# An antibody Fv against a DUF2190 family protein

## The starting interface

The starting design was an antibody Fv set against a DUF2190 family protein from Micrococcales, mainly through its CDR-H2, CDR-H3 and CDR-L3 loops. All structures and binding outcomes here were computed, and none came from an assay.

Target sequence: MAGQNVIVALSISPQVLLSQQLAITEAALYTVPAATSVKIAQGTLCNVTSAPVVVYLSIVKAGGTMGDGTHRVISGYSLLANDTLSLRDYLGGAMLGPGDFIAGYSSTATAVDLVISGTVHA

Starting design: VH: EVQLVESGGGLVQPGGSLRLSCAASEFTISSYDMSWVRQAPGKGLEWVSVIYGGGDTHYADSVKGRFTISRDSSKNTLYLQMNSLRAEDTAVYYCARIEDPWRFDYWGQGTLVTVSS VL: DIQMTQPPSPLFASVGDRVTITCRASQSIGNFLAWYQQKPGKAPKLLIYKASNLASGVPSRFSGSGSETEFTLTISSLQPDDFATYYCQQNFQLPATFGQGTKVEIK

Predicted structure:
């Protein structure tokens, strides 16, 4: 790899990348900062209501639009009342570069909490 | 000012097809969620379809399998392909922009679709 | 689906009247409720979102209240421009659905 000159001084910071409730409109939920790479470790989707809720989640590359094609990691999954879906098998180990983003939504407002953790490589 | 201009409506026989267009100005259509809402003559508003900024689409049960929402970012235009049209599809079709929380903040003037033999 | 119910009869009023339009949701929707105004031959116009927030450019005589299942649009002093049909719309759960509309007609 030609041109790499400061990689050996890379810092690695484990942290929660996002923790928020999904809306019924699709939105970018987390965008990787400039000059940064992110490795997703794990996450959860938690239905905090007493009724099933449908969830959607995508990873989109920088410069792409959310409508550019299918970027689904989860597409129309019915998350049962008071249940939690582990995202480790779906997102665990995903590598995101600068400007890459996670997008998602749910079928019911104020119903689904999303938490994702990982490591930030600056 | 944000503007949405629909076109492509007209008279069509049952079983026929039409494609509606909605040209957007003063905003980038792919940066917003966009929807079609229809209104039969003398009746109320009925949501038809949405395309999210992320590309996901949803349809009312009454049109699922017959209508297809799409967009062309290079033309900044929203489309509704309507196939297998029925008399009950007769309505004014509005395109509308969605703002969070899911509300229709800008509407076009509407285009009339009449389905009759 | 969440059904939105508005009383179906025309609501007759005079200029200057305080007008109240109700909307009921078939289940609790929190404050995820919008109001639209539509005049004959025109597109709907957003008036209120989140049950009580005035949309940009909407006169202050319009106000919204309520939560959960019962919602009210109020016009404090009806003007000639306010004779129109008013729709409520829930945006709590897909598919987002409208009430049948309440037409405000001159008495």
């Amino acid at each position: 790899m030609a041109g790499q000159n400061v990689i050996v001084a890379l810092s690695i910071s484990p942290q929660v990348l996002l923790s928020q409730q999904l809306a019924i409109t699709e939105a970018a939920l987390y965008t990787v900062p400039a000059a940064t790479s992110v490795k997703i470790a794990q996450g959860t989707l938690c239905n905090v209501t007493s009724a099933p809720v449908v969830v959607y989640l995508s990873i989109v590359k920088a410069g792409g639009t959310m409508g550019d094609g299918t970027h689904r990691v989860i597409s129309g999954y019915s998350l049962l009342a008071n249940d939690t879906l582990s995202l480790r098998d779906y997102l665990g180990g995903a590598m995101l570069g600068p400007g890459d983003f996670i997008a998602g939504y749910s079928s019911t407002a104020t119903a689904v909490d999303l938490v994702i953790s990982g490591t930030v490589h600056a | 000012e944000v503007q949405l201009v629909e076109s492509g409506g007209g008279l069509v026989q049952p079983g026929g097809s039409l494609r509606l267009s909605c040209a957007a100005s003063e905003f980038t259509i792919s940066s917003y969620d966009m929807s079609w809402v229809r209104q039969a003559p003398g009746k109320g508003l009925e949501w038809v379809s949405v395309i999210y900024g992320g590309g996901d689409t949803h349809y009312a049960d009454s049109v699922k399998g017959r209508f297809t929402i799409s967009r062309d970012s290079s033309k900044n235009t929203l489309y509704l392909q309507m196939n297998s049209l029925r008399a009950e599809d007769t309505a004014v079709y509005y395109c509308a922009r969605i703002e969070d929380p899911w509300r229709f903040d800008y509407w076009g003037q509407g285009t009339l679709v009449t389905v009759s033999s | 689906d969440i059904q939105m119910t508005q009383p179906p009869s025309p609501l007759f009023a005079s200029v200057g009247d305080r007008v109240t339009i109700t909307c009921r949701a078939s289940q609790s929707i929190g404050n995820f409720l919008a109001w639209y105004q539509q005049k004959p031959g025109k597109a709907p116009k957003l008036l209120i979102y989140k049950a009580s927030n005035l949309a940009s450019g909407v006169p202050s005589r319009f106000s919204g209240s309520g939560s959960e299942t019962e919602f009210t649009l109020t016009i404090s002093s009806l003007q000639p421009d306010d004779f129109a049909t008013y729709y409520c719309q829930q945006n709590f759960q897909l598919p987002a659905t409208f009430g049948q509309g309440t037409k405000v007609e001159i008495k």

Numbering runs sequentially along each chain, without an antibody scheme. CDR-H2 reached the target's I24, E26, G67 and R72 and lay against its strand residues Y56 and Y105. VH W102 covered target I24 and T25, while VL met the target loop from S107 to T110.

## The VH and VL contact loops

The first mutant combined Y to K at VH position 52 with F to Y at VL position 32. It was predicted to bind about as well as the start, which remained the parent sequence. Lysine kept tyrosine's hydrogen bond to the target's I24 backbone and its packing on Y105, and VL Y32 still lay against target A109 and T110. VH W102 left the target while VH D33 and P101 gained contacts, perhaps an even exchange.

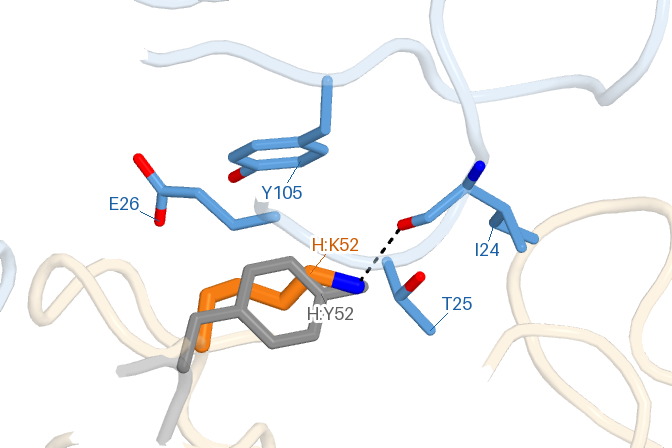
Y to K at VH position 52 beside target I24, T25, E26 and Y105, with the old side chain gray, the new one orange and the target blue. In every panel, a dashed line is a polar contact in that particular model; a bond that most other predictions lack is treated as absent in the text.

With G to L at VH position 55 and F to Y at VL position 92, the design was predicted to bind better and became the parent sequence. Leucine packed on target G69, where glycine had only grazed M66 and G67. Tyrosine preserved the packing on target T108 and A109 and the backbone bond to A109. The added packing may have helped, though it was faint in later models and neither substitution was tried alone.

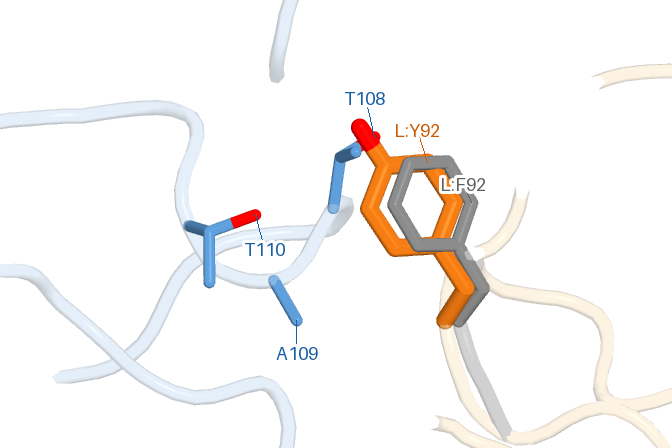
F to Y at VL position 92 near target T108, A109 and T110.

W to T at VH position 102, F to M at VL position 32 and L to S at VL position 94 were together predicted to be very harmful. No reliable pose emerged. The original residues had covered target I24 and T25, A109 and T110, and S107, respectively, so the replacements probably gave up too much nonpolar surface.

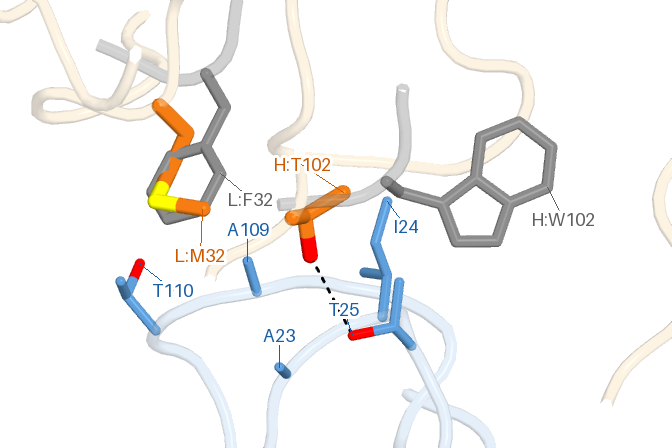
F to M at VL position 32 and W to T at VH position 102, with target I24, T25, A109 and T110.

The next mutant carried D to E at VH position 33, G to K at VH position 53 and G to K at VL position 30. It was predicted to bind better and became the parent sequence. VH K53 hydrogen-bonded to the backbones of target E26 and G67 and packed on M66, all of which glycine had merely brushed. VL K30 added packing and a hydrogen bond at target T110, while VH E33 kept aspartate's bond to the E26 backbone. The reach of the lysines plausibly explains the gain.

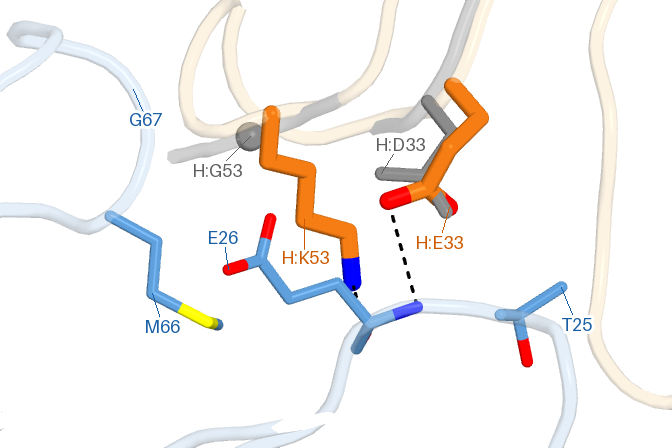
G to K at VH position 53 and D to E at VH position 33, near target T25, E26, M66 and G67.

## VH around target E26 and R72

E to R at VH position 33, paired with L to V at VH position 55, was predicted to destabilize the complex greatly, and the mutant could not be placed with confidence. VH E33 had bonded to the target's E26 backbone despite their like charges, whereas L55 only skimmed G67 to G69. Arginine might seem the natural partner for E26, but its bulk may not have fitted.

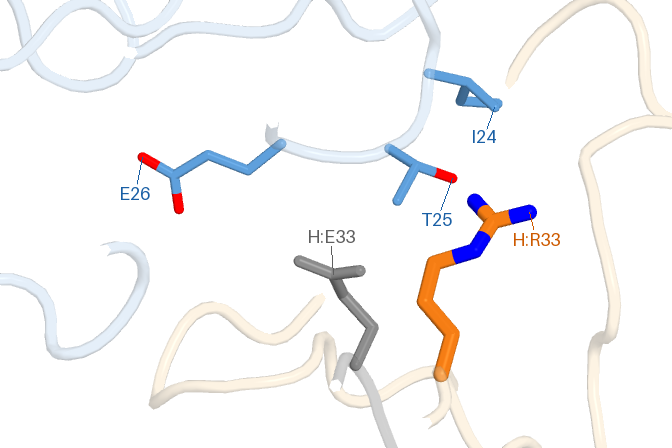
E to R at VH position 33 beside target I24, T25 and E26.

Binding was predicted to be far worse with K to V at VH position 53, D to P at VH position 56 and L to G at VL position 94. The pose became uncertain. VH D56 had formed a salt bridge with target R72 and a hydrogen bond with Y105, neither of which proline's side chain can supply. Valine also lacked lysine's reach, and glycine had no side chain to rest on target S107.

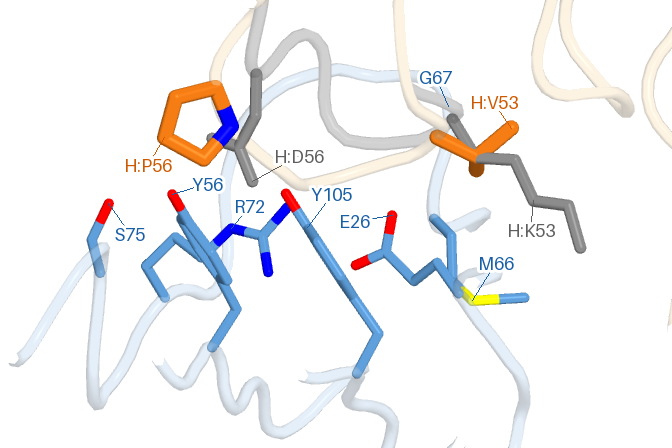
D to P at VH position 56 and K to V at VH position 53, overlaid on the parent pose near target E26, M66, R72 and Y105.

A mutant with E to G at VH position 33 and W to L at VH position 102 was predicted to bind much worse. Leucine still packed on target I24 and T25, but glycine made no lasting contact, and VH K53 also lost its bond to the target's E26 backbone. Relieving the charge repulsion apparently did not make up for the lost bonds and the smaller side chain at 102.

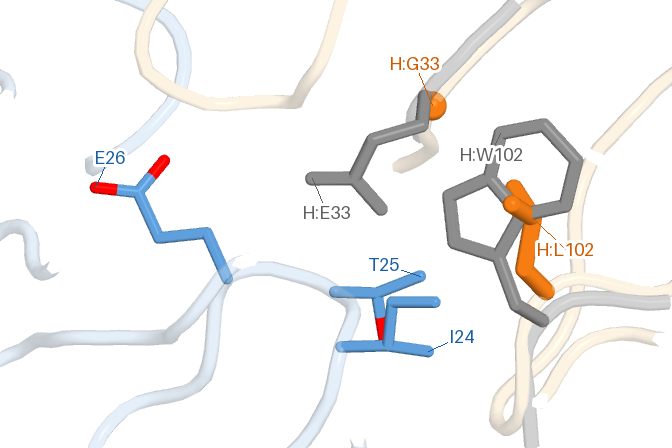
W to L at VH position 102 and E to G at VH position 33, with target I24, T25 and E26.

Three VH substitutions, Y to W at position 52, L to Q at position 55 and D to G at position 56, were predicted to be severely harmful. No trustworthy pose was found. Glycine removed the charge that paired with target R72, and tryptophan may have crowded the space tyrosine had filled between target T25 and Y105.

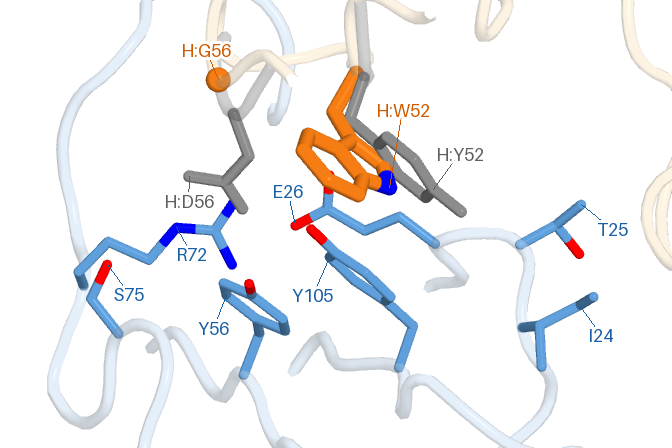
Y to W at VH position 52 and D to G at VH position 56, overlaid on the parent pose near target I24, T25, R72 and Y105.

## The surface around target S107 and T25

In VL, Y to G at position 92 with L to R at position 94 was predicted to destabilize the complex badly, leaving no dependable pose. The original residues had made backbone bonds to target A109 and S107 and packed along that loop. Such bonds need no particular side chain, so the tyrosine and leucine may have served to hold the backbone in place.

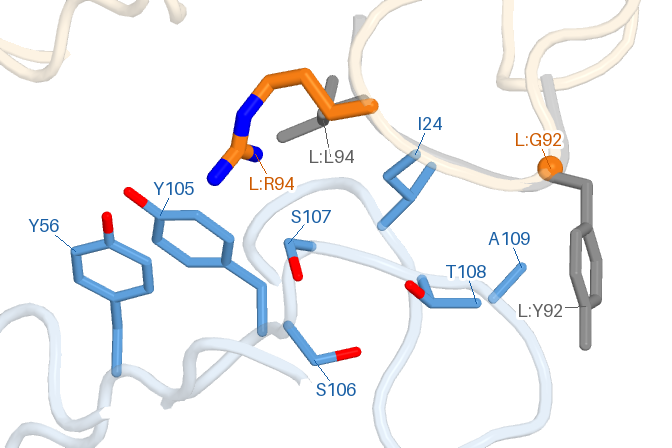
Y to G at VL position 92 and L to R at VL position 94, with target Y105, S107, T108 and A109.

Y to N at VH position 52 and H to W at VH position 58 gave a mutant predicted to bind far worse. Asparagine bonded to target Y105 but gave up the I24 backbone bond and the packing on T25. Tryptophan kept histidine's contacts with target Y56 and Y105 and reached S107, while VL L94 stopped packing there. VH D100 also lost a hydrogen bond to target T25. The new contacts seem to have been poor replacements.

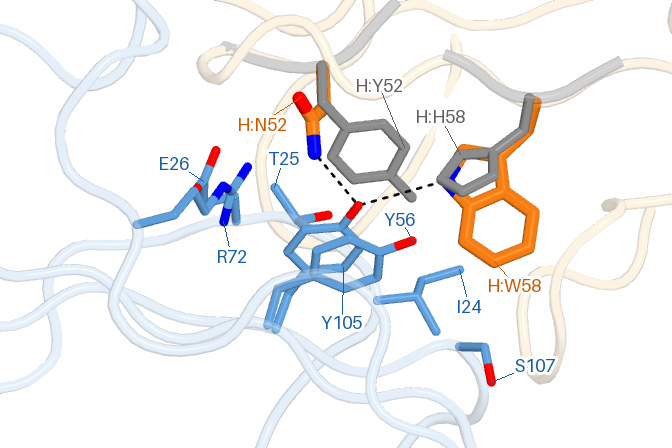
Y to N at VH position 52 and H to W at VH position 58, near target I24, Y56, Y105 and S107.

Changing E to N at VH position 99 and D to Q at VH position 100 was predicted to be harmful. Glutamine kept aspartate's packing and hydrogen bond at target T25, and position 99 lost only a glancing contact with it. Both substitutions removed a negative charge, but the contacts do not explain the result.

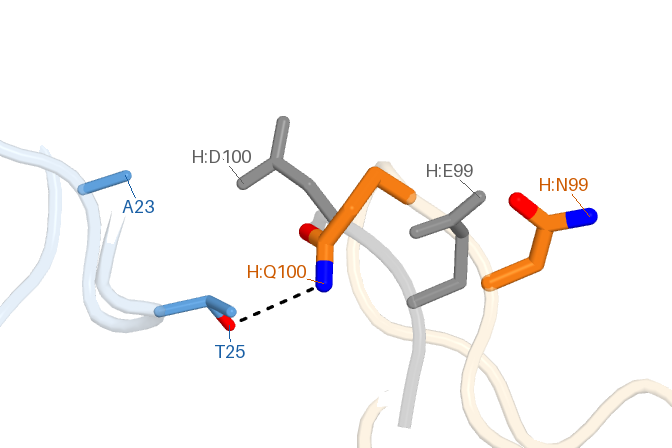
D to Q at VH position 100 and E to N at VH position 99, beside target A23 and T25.

## CDR-H2 and its neighbors

Another VH mutant had Y to D at position 52, G to H at position 54 and D to N at position 56. It was predicted to bind much worse and had no well-defined pose. Asparagine could not preserve the salt bridge to target R72, and aspartate at 52 brought negative charge near target E26. Histidine may also have been too large where glycine's backbone had bonded to target E26 and M66.

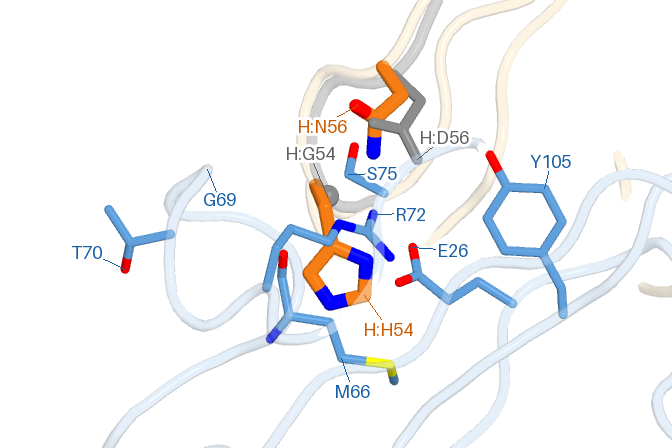
G to H at VH position 54 and D to N at VH position 56, overlaid on the parent pose near target E26, M66, R72 and Y105.

G to S at VH position 54 with E to D at VH position 99 was predicted to stabilize the complex, and this became the parent sequence. Serine kept the backbone bond to target E26 and added hydrogen bonds to E26 and R72, as a small hydroxyl group can by both donating and accepting. These probably outweighed the loss of glycine's bond to target M66 and of VH E33's bond to the E26 backbone. Position 99 still only grazed target T25.

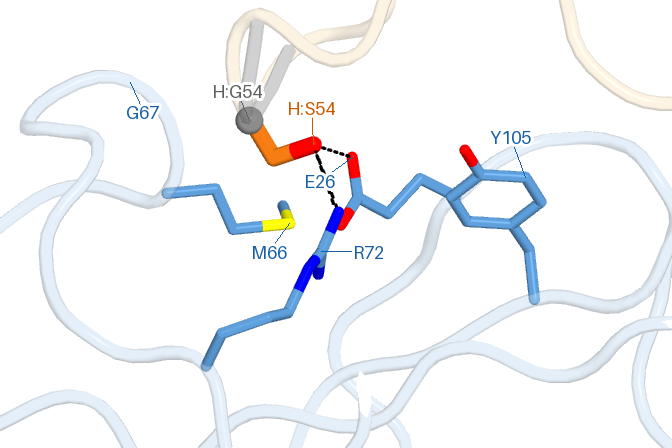
G to S at VH position 54 among target E26, M66, G67, R72 and Y105.

With K to A at VH position 53 and K to N at VL position 30, binding was predicted to be worse. Alanine kept the backbone bond to target G67 but lost the E26 and M66 contacts, and asparagine no longer bonded to target T110. VH E33 and S54 picked up contacts nearby, apparently too little to replace the lysines.

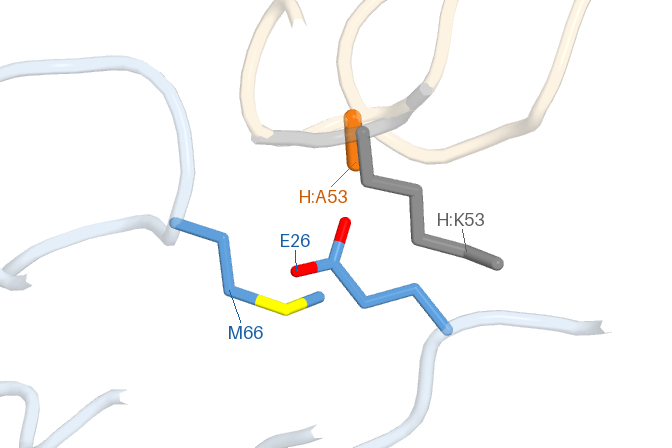
K to A at VH position 53 near target E26 and M66.

E to N at VH position 33 plus Y to W at VH position 52 was predicted to do great harm. Asparagine removed the like charge near target E26 but scarcely made contact. Tryptophan bonded to target Y105 instead of the I24 backbone. VH K53, D56 and D100 also lost contacts while L55 gained packing on target D68, suggesting that the loops had shifted.

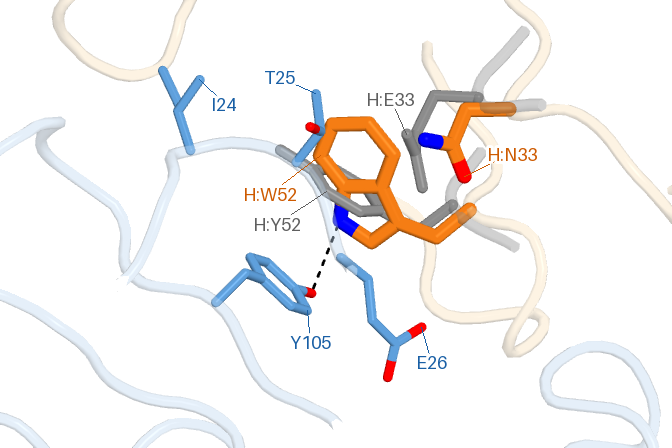
Y to W at VH position 52 and E to N at VH position 33, with target I24, T25, E26 and Y105.

K to Q at position 53, D to V at position 56 and D to Q at position 100, all in VH, were predicted to destabilize the complex severely. No convincing pose remained. Losing the salt bridge to target R72 is a likely cause, though lysine's contacts with target E26 and M66 were also at stake.

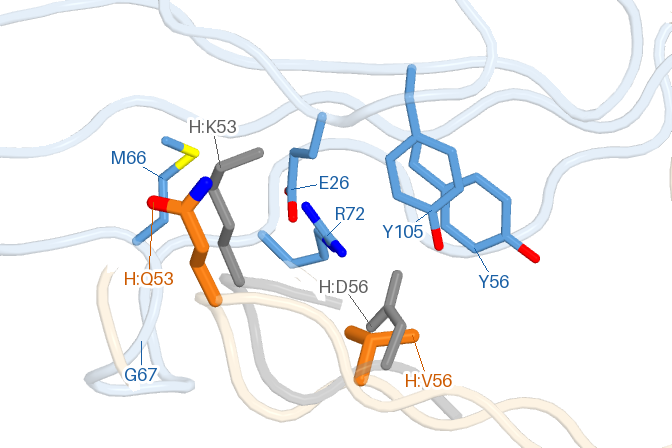
K to Q at VH position 53 and D to V at VH position 56, overlaid on the parent pose near target E26, M66, R72 and Y105.

## The whole interface

The best design was the parent sequence that introduced VH S54 and D99. It also carried VH E33, K53 and L55 and VL K30 and Y92, and was predicted to bind far better than the start, with a confidently modelled interface.

Final design: VH: EVQLVESGGGLVQPGGSLRLSCAASEFTISSYEMSWVRQAPGKGLEWVSVIYKSLDTHYADSVKGRFTISRDSSKNTLYLQMNSLRAEDTAVYYCARIDDPWRFDYWGQGTLVTVSS VL: DIQMTQPPSPLFASVGDRVTITCRASQSIKNFLAWYQQKPGKAPKLLIYKASNLASGVPSRFSGSGSETEFTLTISSLQPDDFATYYCQQNYQLPATFGQGTKVEIK

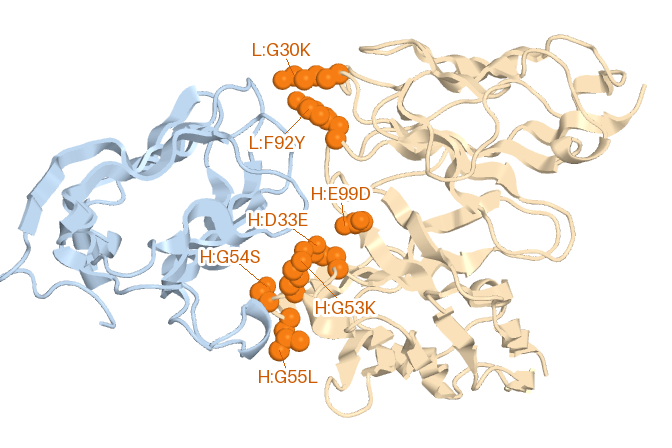
The final complex, with the target pale blue, the binder pale orange and side chains that differ from the start as orange spheres.

Because substitutions always came in groups, the preferences at single positions are inferences. In CDR-H2, the predictions favored a residue at VH 52 that bonds to the target's I24 backbone, as tyrosine and lysine did. They also favored lysine at 53 to reach target E26 and M66, serine at 54 between E26 and R72, aspartate at 56 for R72 and Y105, and histidine at 58 against Y56 and Y105. Elsewhere in VH, they favored acidic residues at 33 and 100, and tryptophan at 102 over target I24 and T25.

Along the target's S107 to T110 loop, the predictions favored lysine at VL 30, aromatic rings at 32 and 92, and leucine at 94, with Q93 left bonded to T108. They argued against replacing VH D56 or VL L94, placing tryptophan, asparagine or aspartate at VH 52, and removing the acid at VH 33 merely because it lies near target E26.